Q: One phenylalanine on a helix of the target, an archaeal DUF1937 family protein, is surrounded by aromatic side chains from a 65-residue minibinder.

The target is: MTTYADKLITEDILDRMEKKWPTIAGQSKSKKSKSKIEYLAIPYMHENKFIMEFRAMVSDVISADLMKQGRLIYAPISACHHIAVKYGLPRDWEFWAAMDEEFIKACGKVLVITLKGWKESTGVTAEIKLAKKYGIPIEYIDPEPYIKL

The starting binder is: SLKELKILLHYFMVFYNAVQNKDFEKLDRLEKILEKMIKTMEYGINRYRAEFLYEMVKKFKKENR

The two are predicted to dock like this:
């Protein structure tokens, strides 16, 4: 009892990937214009699992609210937290740094969520440094309005 | 849903405050709320988070009461 679902996944996915794969010619024609994508930096790593889950939830809420406003958000914690938890991946900056650097390099703005612990966060500190290195503007966001019911 | 997530985030904050104040009456109420909530939740990340908090409440009460 899998033929319809298997067929749908196989044919539709492959067809979409082939038809929707954009050419990269535009990259060579554009000046060094910055993307509209905004990278969401939030403190994450903590010895207490409750705190890490809480921080991931805050990332989800803020990302969703900003996306509802039409903003183009990439939130690495929201993208990767569940994967790291479920499959036992490291959660420290050193493990994720290469991927996150590429996203920061490509984005048009870094949003630093000033959730308690952000100044002491290795990850947030590194993300701010990378934003400055690549000339990416930084906006600081107070999480309090998003946390209140 | 996003509303469900915001409610759960609020319950995480309630738990944190109740732990800091050793408010076991509030922890008892939170435990019952989470137990009822989980029974009606669809499988997904929000149910996982509710179950996670529920286990944290039970663990804290067992270890500190």
């Amino acid at each position: 009892m899998t033929t319809y679902a298997d067929k749908l996944i196989t044919e539709d996915i492959l067809d979409r990937m082939e038809k929707k794969w954009p050419t990269i010619a535009g990259q060579s024609k554009s000046k060094k214009s910055k993307s509209k994508i905004e990278y969401l930096a939030i403190p994450y790593m903590h010895e207490n699992k409750f705190i890490m889950e809480f921080r991931a939830m805050v990332s989800d809420v803020i990302s969703a609210d900003l996306m509802k406003q039409g903003r183009l958000i990439y939130a690495p914690i929201s993208a990767c937290h569940h994967i790291a938890v479920k499959y036992g991946l490291p959660r420290d900056w050193e493990f994720w740094a290469a991927m996150d650097e590429e996203f920061i390099k490509a984005c048009g703005k870094v949003l630093v969520i000033t959730l308690k612990g952000w100044k002491e966060s290795t990850g947030v500190t590194a993300e701010i440094k990378l934003a400055k290195k690549y000339g990416i503007p930084i906006e600081y966001i107070d999480p309090e309005p998003y946390i209140k019911l | 849903s996003l509303k469900e997530l915001k409610i759960l985030l609020h319950y995480f904050m309630v738990f944190y405050n109740a732990v800091q104040n050793k408010d076991f009456e509030k922890l008892d109420r939170l435990e019952k709320i989470l137990e009822k909530m989980i029974k009606t939740m669809e499988y997904g990340i929000n149910r996982y988070r509710a179950e996670f908090l529920y286990e944290m409440v039970k663990k804290f009460k067992k270890e500190n009461r």

How do they meet?

A: All structures and outcomes here are computed predictions, not laboratory measurements. That phenylalanine, target F50, meets binder F12, F15 and Y16 on helix 1, and F52 and L53 on helix 3. Helix 1 also covers target F54, M57 and V61. Salt bridges join binder K6 to target D65, and binder R49 to target E53 and D60.

Q: Each round compares binder swaps with the running best, initially this design. What does H10R+L53G do?

A: The predicted effect is negative. Binder H10 rests against target L149, which arginine only grazes, and glycine removes the side chain that meets target F50. Glycine may also loosen helix 3. A few contacts appear elsewhere, apparently without compensating.

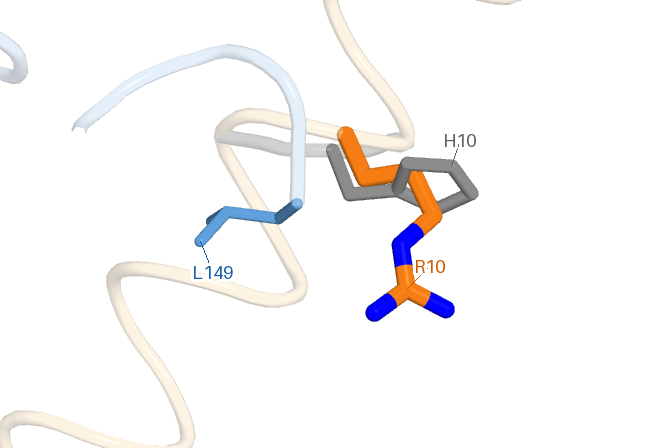
H10R beside target L149, with the old side chain gray, the new one orange and the target blue. Dashes in these pictures mark polar contacts in a single prediction; the text goes by what most predictions agree on, which may be fewer bonds.

Q: What about L2F+I7V?

A: Its predicted effect is negative. Binder position 2 keeps target A64 but trades K68 for V61, while position 7 loses a faint touch on target L149. The binder's K6 salt bridge and some L9 packing disappear, so the bulky ring may be shifting helix 1.

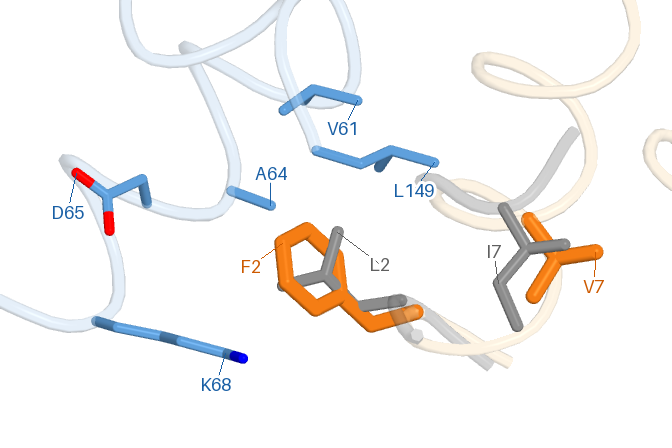
L2F+I7V with target V61, A64, D65, K68 and L149.

Q: How does Y16M+N17K+M56T fare?

A: The predicted effect is positive, making this the running best. Binder Y16 reaches target F50, whereas flexible M16 reaches both F50 and F54, plausibly fitting the two rings better. Binder K17 has no stable contact and position 56 still just brushes F50, though no swap is isolated.

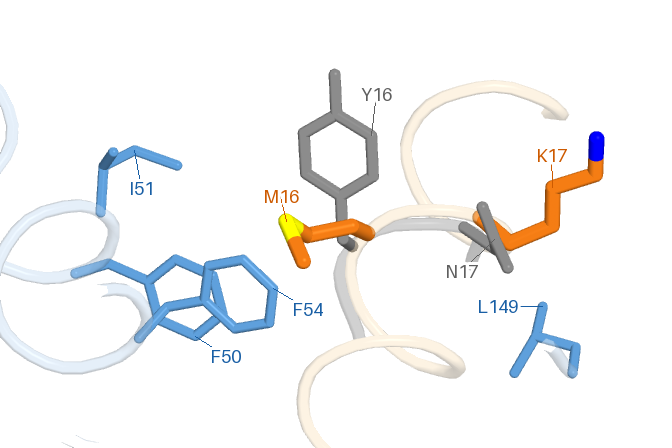
Y16M+N17K with target F50, I51, F54 and L149.

Q: And L5A+F12L+R49Q?

A: Strongly negative in the prediction. The binder cannot be placed reliably, so its new contacts are unknown. The swaps shrink binder L5, which covers target M57, D60 and V61, remove the ring against target F50 and F54, and erase the charge pairing with target E53 and D60. Any of these could matter.

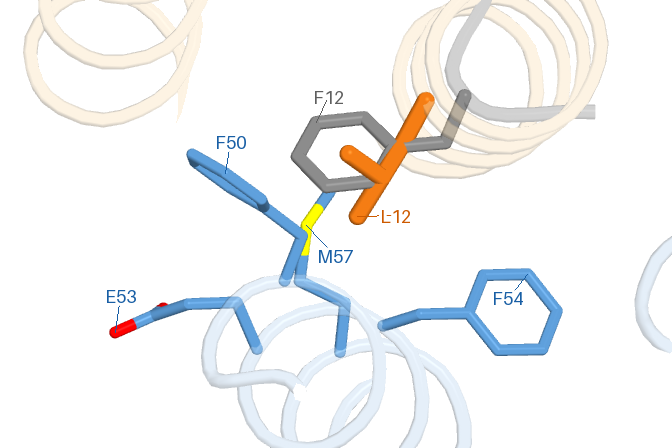
F12L with target F50, E53, F54 and M57.

Q: What comes of I7T+H10R+M13L?

A: A positive predicted effect, and all three carry forward. Binder L13 keeps methionine's contacts with target F54 and I147 and adds L149, suggesting that leucine suits this hydrophobic patch. Position 7 makes no lasting contact, and R10 only skims L149. Since H10R is compatible with a gain, L53G becomes the likelier cause of round 1's loss.

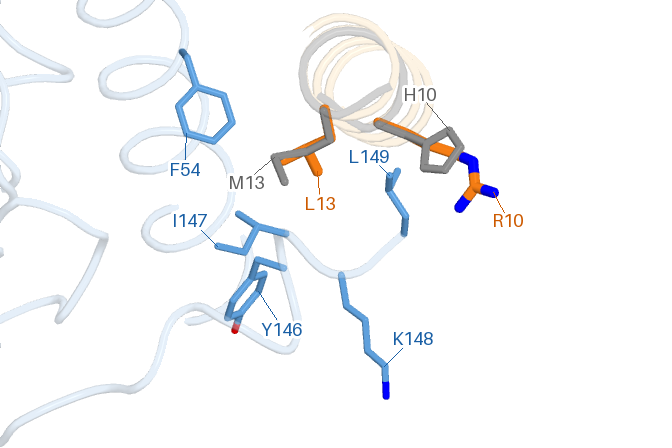
M13L+H10R with target F54, I147, K148 and L149.

Q: What happens with K26T+I45Q?

A: The effect is predicted to be positive, and both join the running best. Binder position 26, on helix 2, engages the target in neither form. On helix 3, I45 lies against target H82, while glutamine lightly touches D60 and H82. A polar side chain may suit those polar neighbors, but the contacts do not clearly explain the gain.

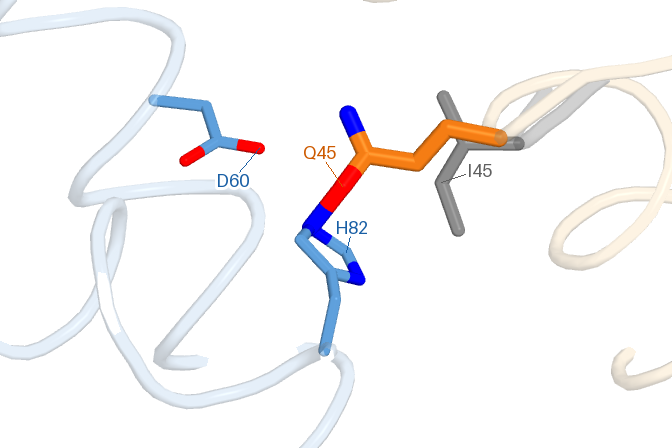
I45Q with target D60 and H82.

Q: How about L5I+F12Y?

A: This pair has a large negative predicted effect. Binder Y12 keeps the same partners as phenylalanine, but I5 loses target M57. Binder L2 moves from target A64 to K68, and the K6 salt bridge opens. Isoleucine branches closer to the backbone than leucine, which may change how the helix sits.

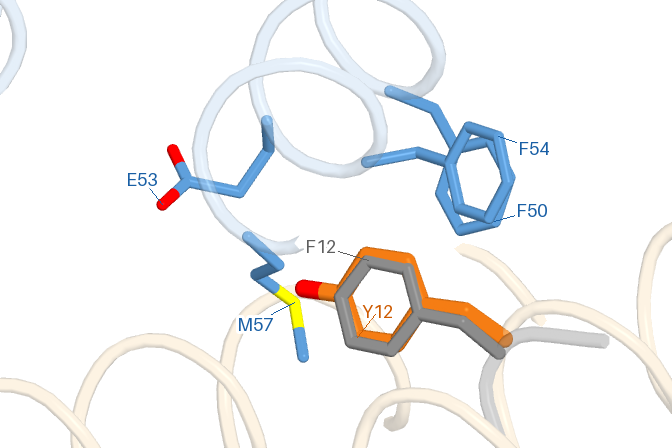
F12Y with target F50, E53, F54 and M57.

Q: And K3R+F12Y?

A: The predicted effect is neutral, so the running best stands. Binder position 3 has no stable partner either way, and Y12 still meets target F50, E53, F54 and M57. The added hydroxyl seems tolerated, which points toward L5I as the trouble in the previous round.

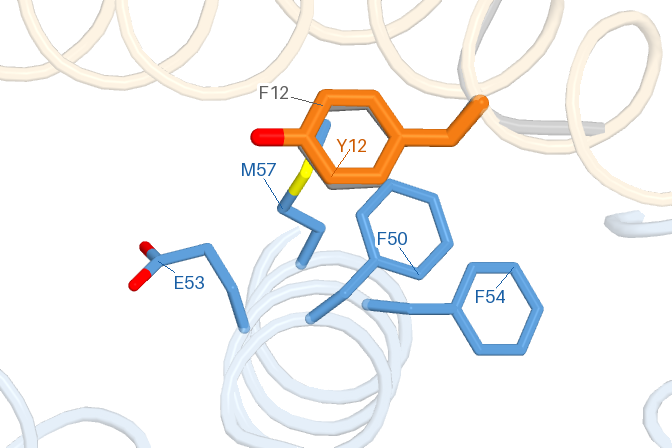
F12Y among target F50, E53, F54 and M57.

Q: What does L9F+R49N do?

A: It comes out sharply negative in the prediction. Binder F9 reaches further, adding target Y146 and I147, but neutral N49 keeps only M57 and forfeits the salt bridges to E53 and D60. Binder Y48 gains a hydrogen bond to target E53, while L2, L5 and K6 each lose packing. Lost charge pairing, crowding by the ring, or both could be responsible.

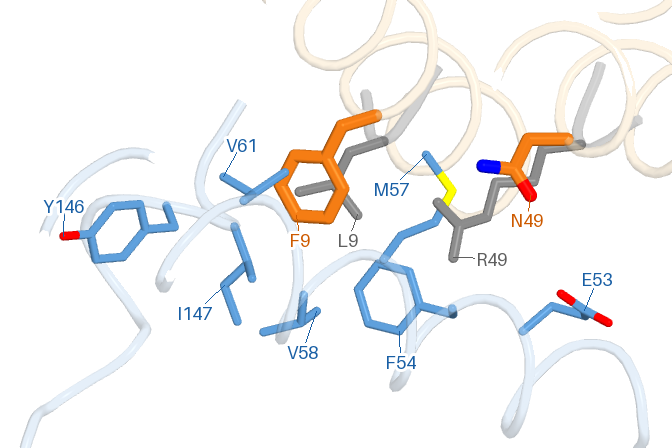
L9F+R49N with target E53, F54, M57, V58, V61, Y146 and I147.

Q: Where does S1M+L13M+M16Y land?

A: On the negative side, by prediction. Binder position 1 stays unengaged, and M13 retains target F54, I147 and L149. Tyrosine at 16 gives up target F54, which supports the idea that methionine helps by spanning both rings, although the swap at 13 may contribute.

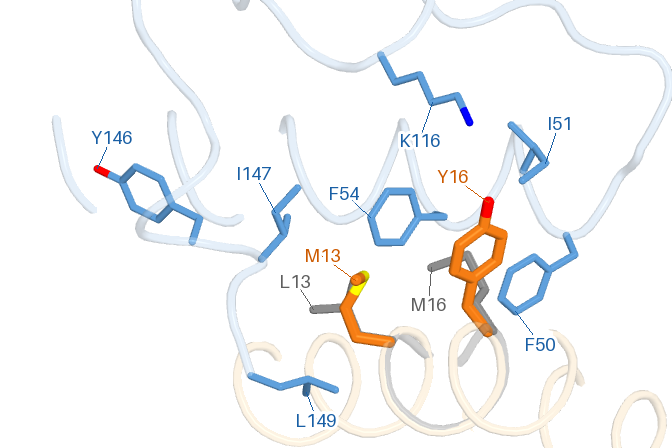
L13M+M16Y with target F50, I51, F54, I147 and L149.

Q: What about L8I+M16I?

A: The predicted effect is negative, and the contacts do not explain it. Binder I16 still meets target F50 and F54, I8 settles more closely on target M57, and T56 gains packing against F50. More contact evidently need not mean a better fit.

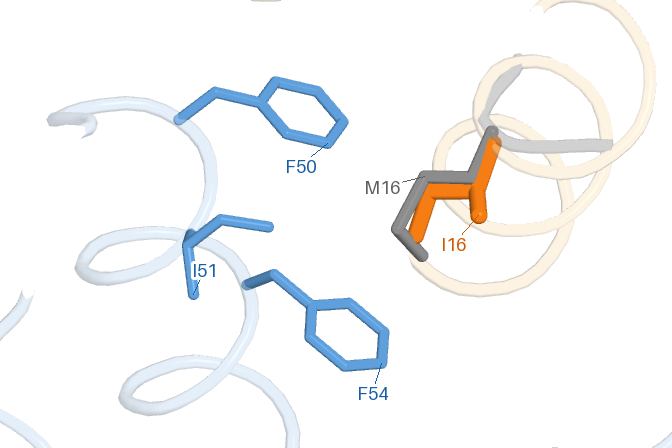
M16I with target F50, I51 and F54.

Q: How does F12L+V14L turn out?

A: The prediction is strongly negative. Binder L12 keeps target F50, F54 and M57 but loses E53, while L14 makes fuller contact with target L149. Both rounds containing F12L fare badly, suggesting that this spot needs a broad aromatic face, though the swap never appears alone.

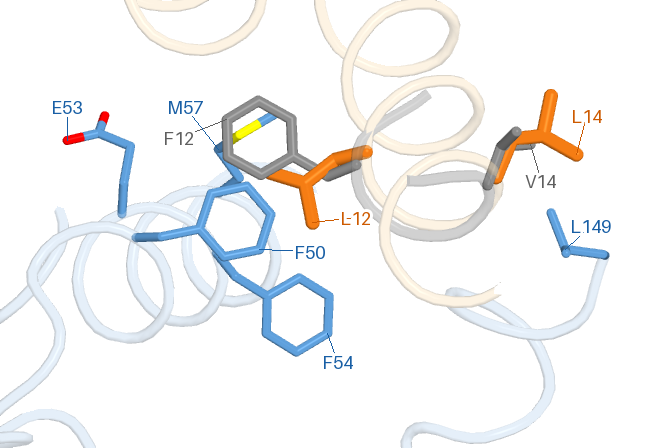
F12L+V14L with target F50, E53, F54, M57 and L149.

Q: And L2K+L13F?

A: A large negative effect is predicted. Binder K2 abandons leucine's contact with target A64 and sits near target K68, where like charges probably repel. Binder F13 loses target F54 and L149 and scarcely reaches I147, as though the ring does not fit. The binder also loses K6's packing and salt bridge, and a contact between K17 and target L149.

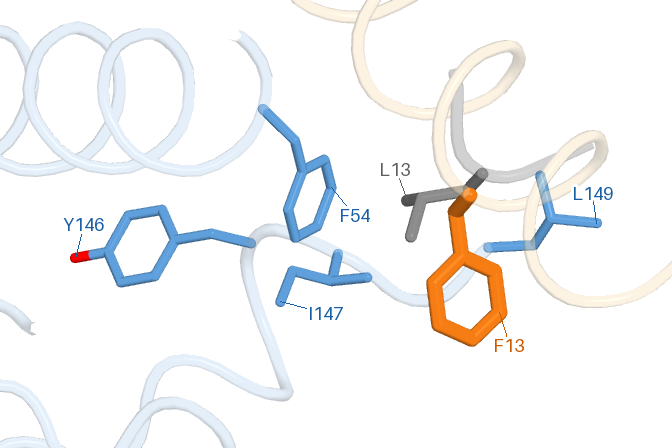
L13F with target F54, Y146, I147 and L149.

Q: What follows from K6D+F12Y?

A: Its predicted effect is markedly negative. Binder K6 lies along target V61 and pairs with D65; the shorter aspartate hardly reaches V61 and carries the same charge as D65. Binder L2 and K17 lose contacts too. Because Y12 keeps its partners and appears harmless in round 8, the charge reversal is the likely cause.

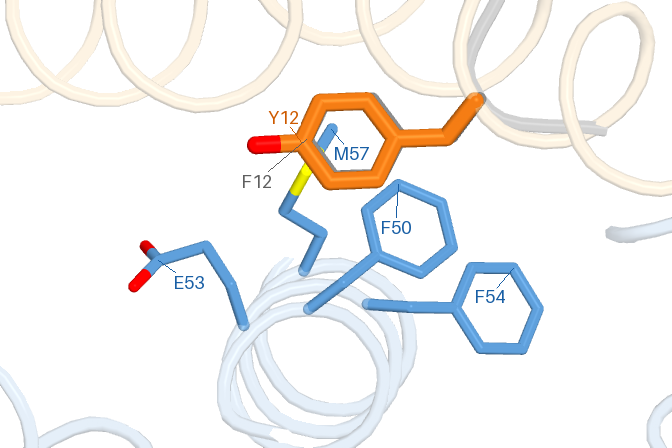
F12Y beside target F50, E53, F54 and M57.

Q: How about L2R+L13V+Q45L?

A: Together they have a strongly negative predicted effect. Binder R2 leaves target A64 and brings positive charge near K68, and binder K6 again loses target V61 and D65, echoing the round with L2K. The smaller V13 no longer reaches target I147. Position 45 keeps its faint contacts, so the helix 1 swaps look more suspect.

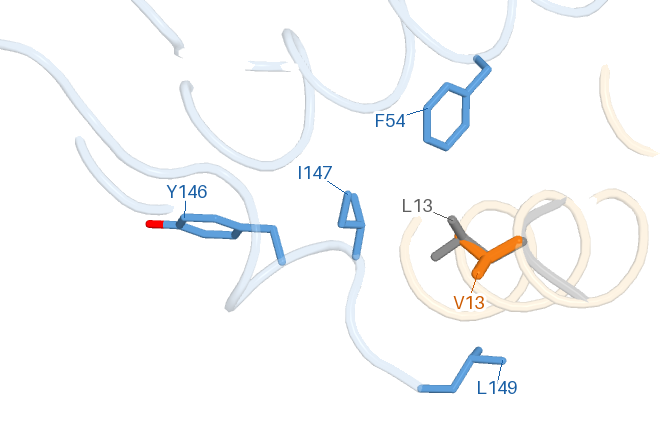
L13V with target F54, Y146, I147 and L149.

Q: What does F12Y+Y43P+F52L give?

A: Essentially no predicted change, and the swaps are not kept. Binder Y12 loses target E53, L52 loses target F50, and loop position 43 remains unengaged. Binder Y48 and T56 pick up E53 and F50 respectively, perhaps compensating. The K6 salt bridge also disappears, so losing it does not always bring a penalty.

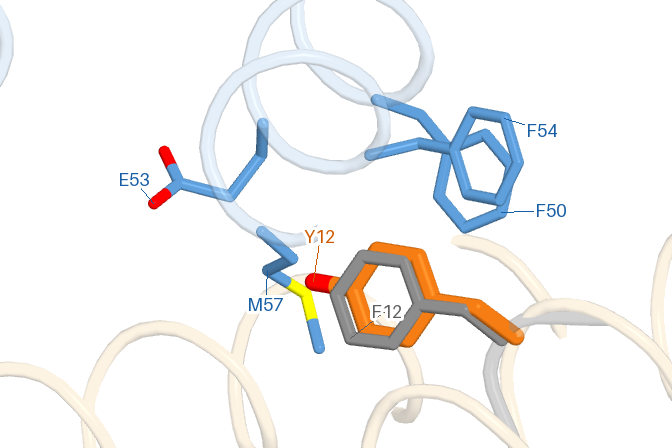
F12Y alongside target F50, E53, F54 and M57.

Q: And R10K+L13M+Q45I?

A: Here the predicted effect is negative. Binder K10 only grazes target L149, M13 keeps leucine's partners, I45 loses glutamine's light touch on target D60 and H82, and K17 slips off L149. These small shifts single out no cause, but two of the swaps undo changes from positive rounds.

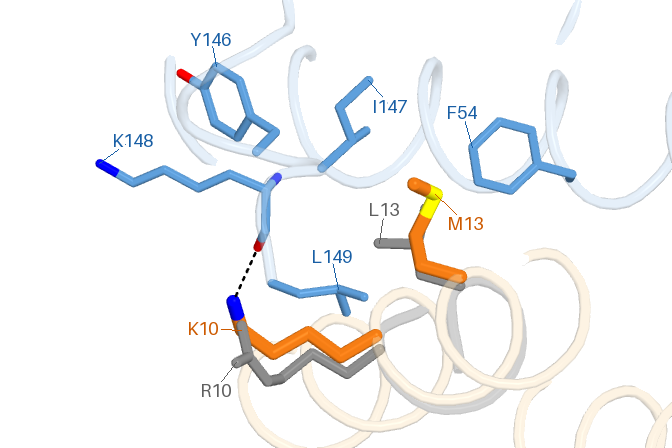
L13M+R10K with target F54, I147, K148 and L149.

Q: Which design is best overall?

A: The one from round 6, carrying I7T+H10R+M13L+Y16M+N17K+K26T+I45Q+M56T. Against the start, the predicted effect is strongly positive, and the interface is modelled with confidence.

Its sequence is: SLKELKTLLRYFLVFMKAVQNKDFETLDRLEKILEKMIKTMEYGQNRYRAEFLYETVKKFKKENR

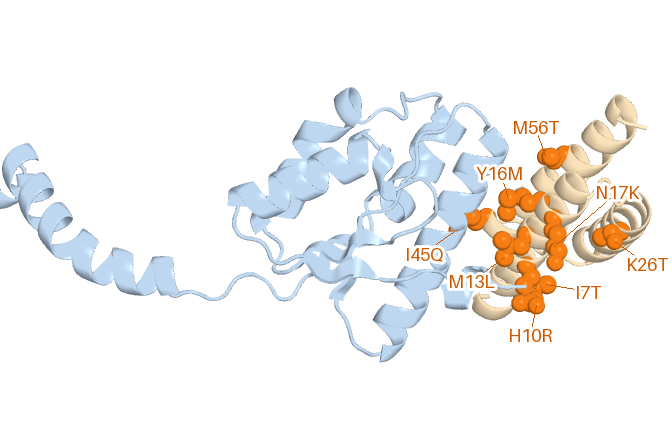
The whole final complex, with the target pale blue, the binder pale orange and side chains that differ from the start as orange spheres.

Q: What does this target want from a binder?

A: The predictions favor a closely fitted hydrophobic face on helix 1, though every round combines swaps, so individual preferences are inferences. Binder leucines at 2, 5 and 9 cover the target helix from F54 to A64, and another at 13 meets F54, I147 and L149. Around target F50 and F54, they favor phenylalanine or tyrosine at binder position 12 and methionine at 16, with binder F15, F52 and L53 also enclosing F50.

Beside that core, they favor binder K6 opposite target D65, binder R49 opposite target E53 and D60, and perhaps glutamine at 45. They argue against positive charge at binder position 2, negative charge at 6, a neutral residue at 49 and glycine at 53. Shape appears to matter too, so the hydrophobic choices to avoid are alanine or isoleucine at 5, phenylalanine at 9, leucine at 12, and valine or phenylalanine at 13.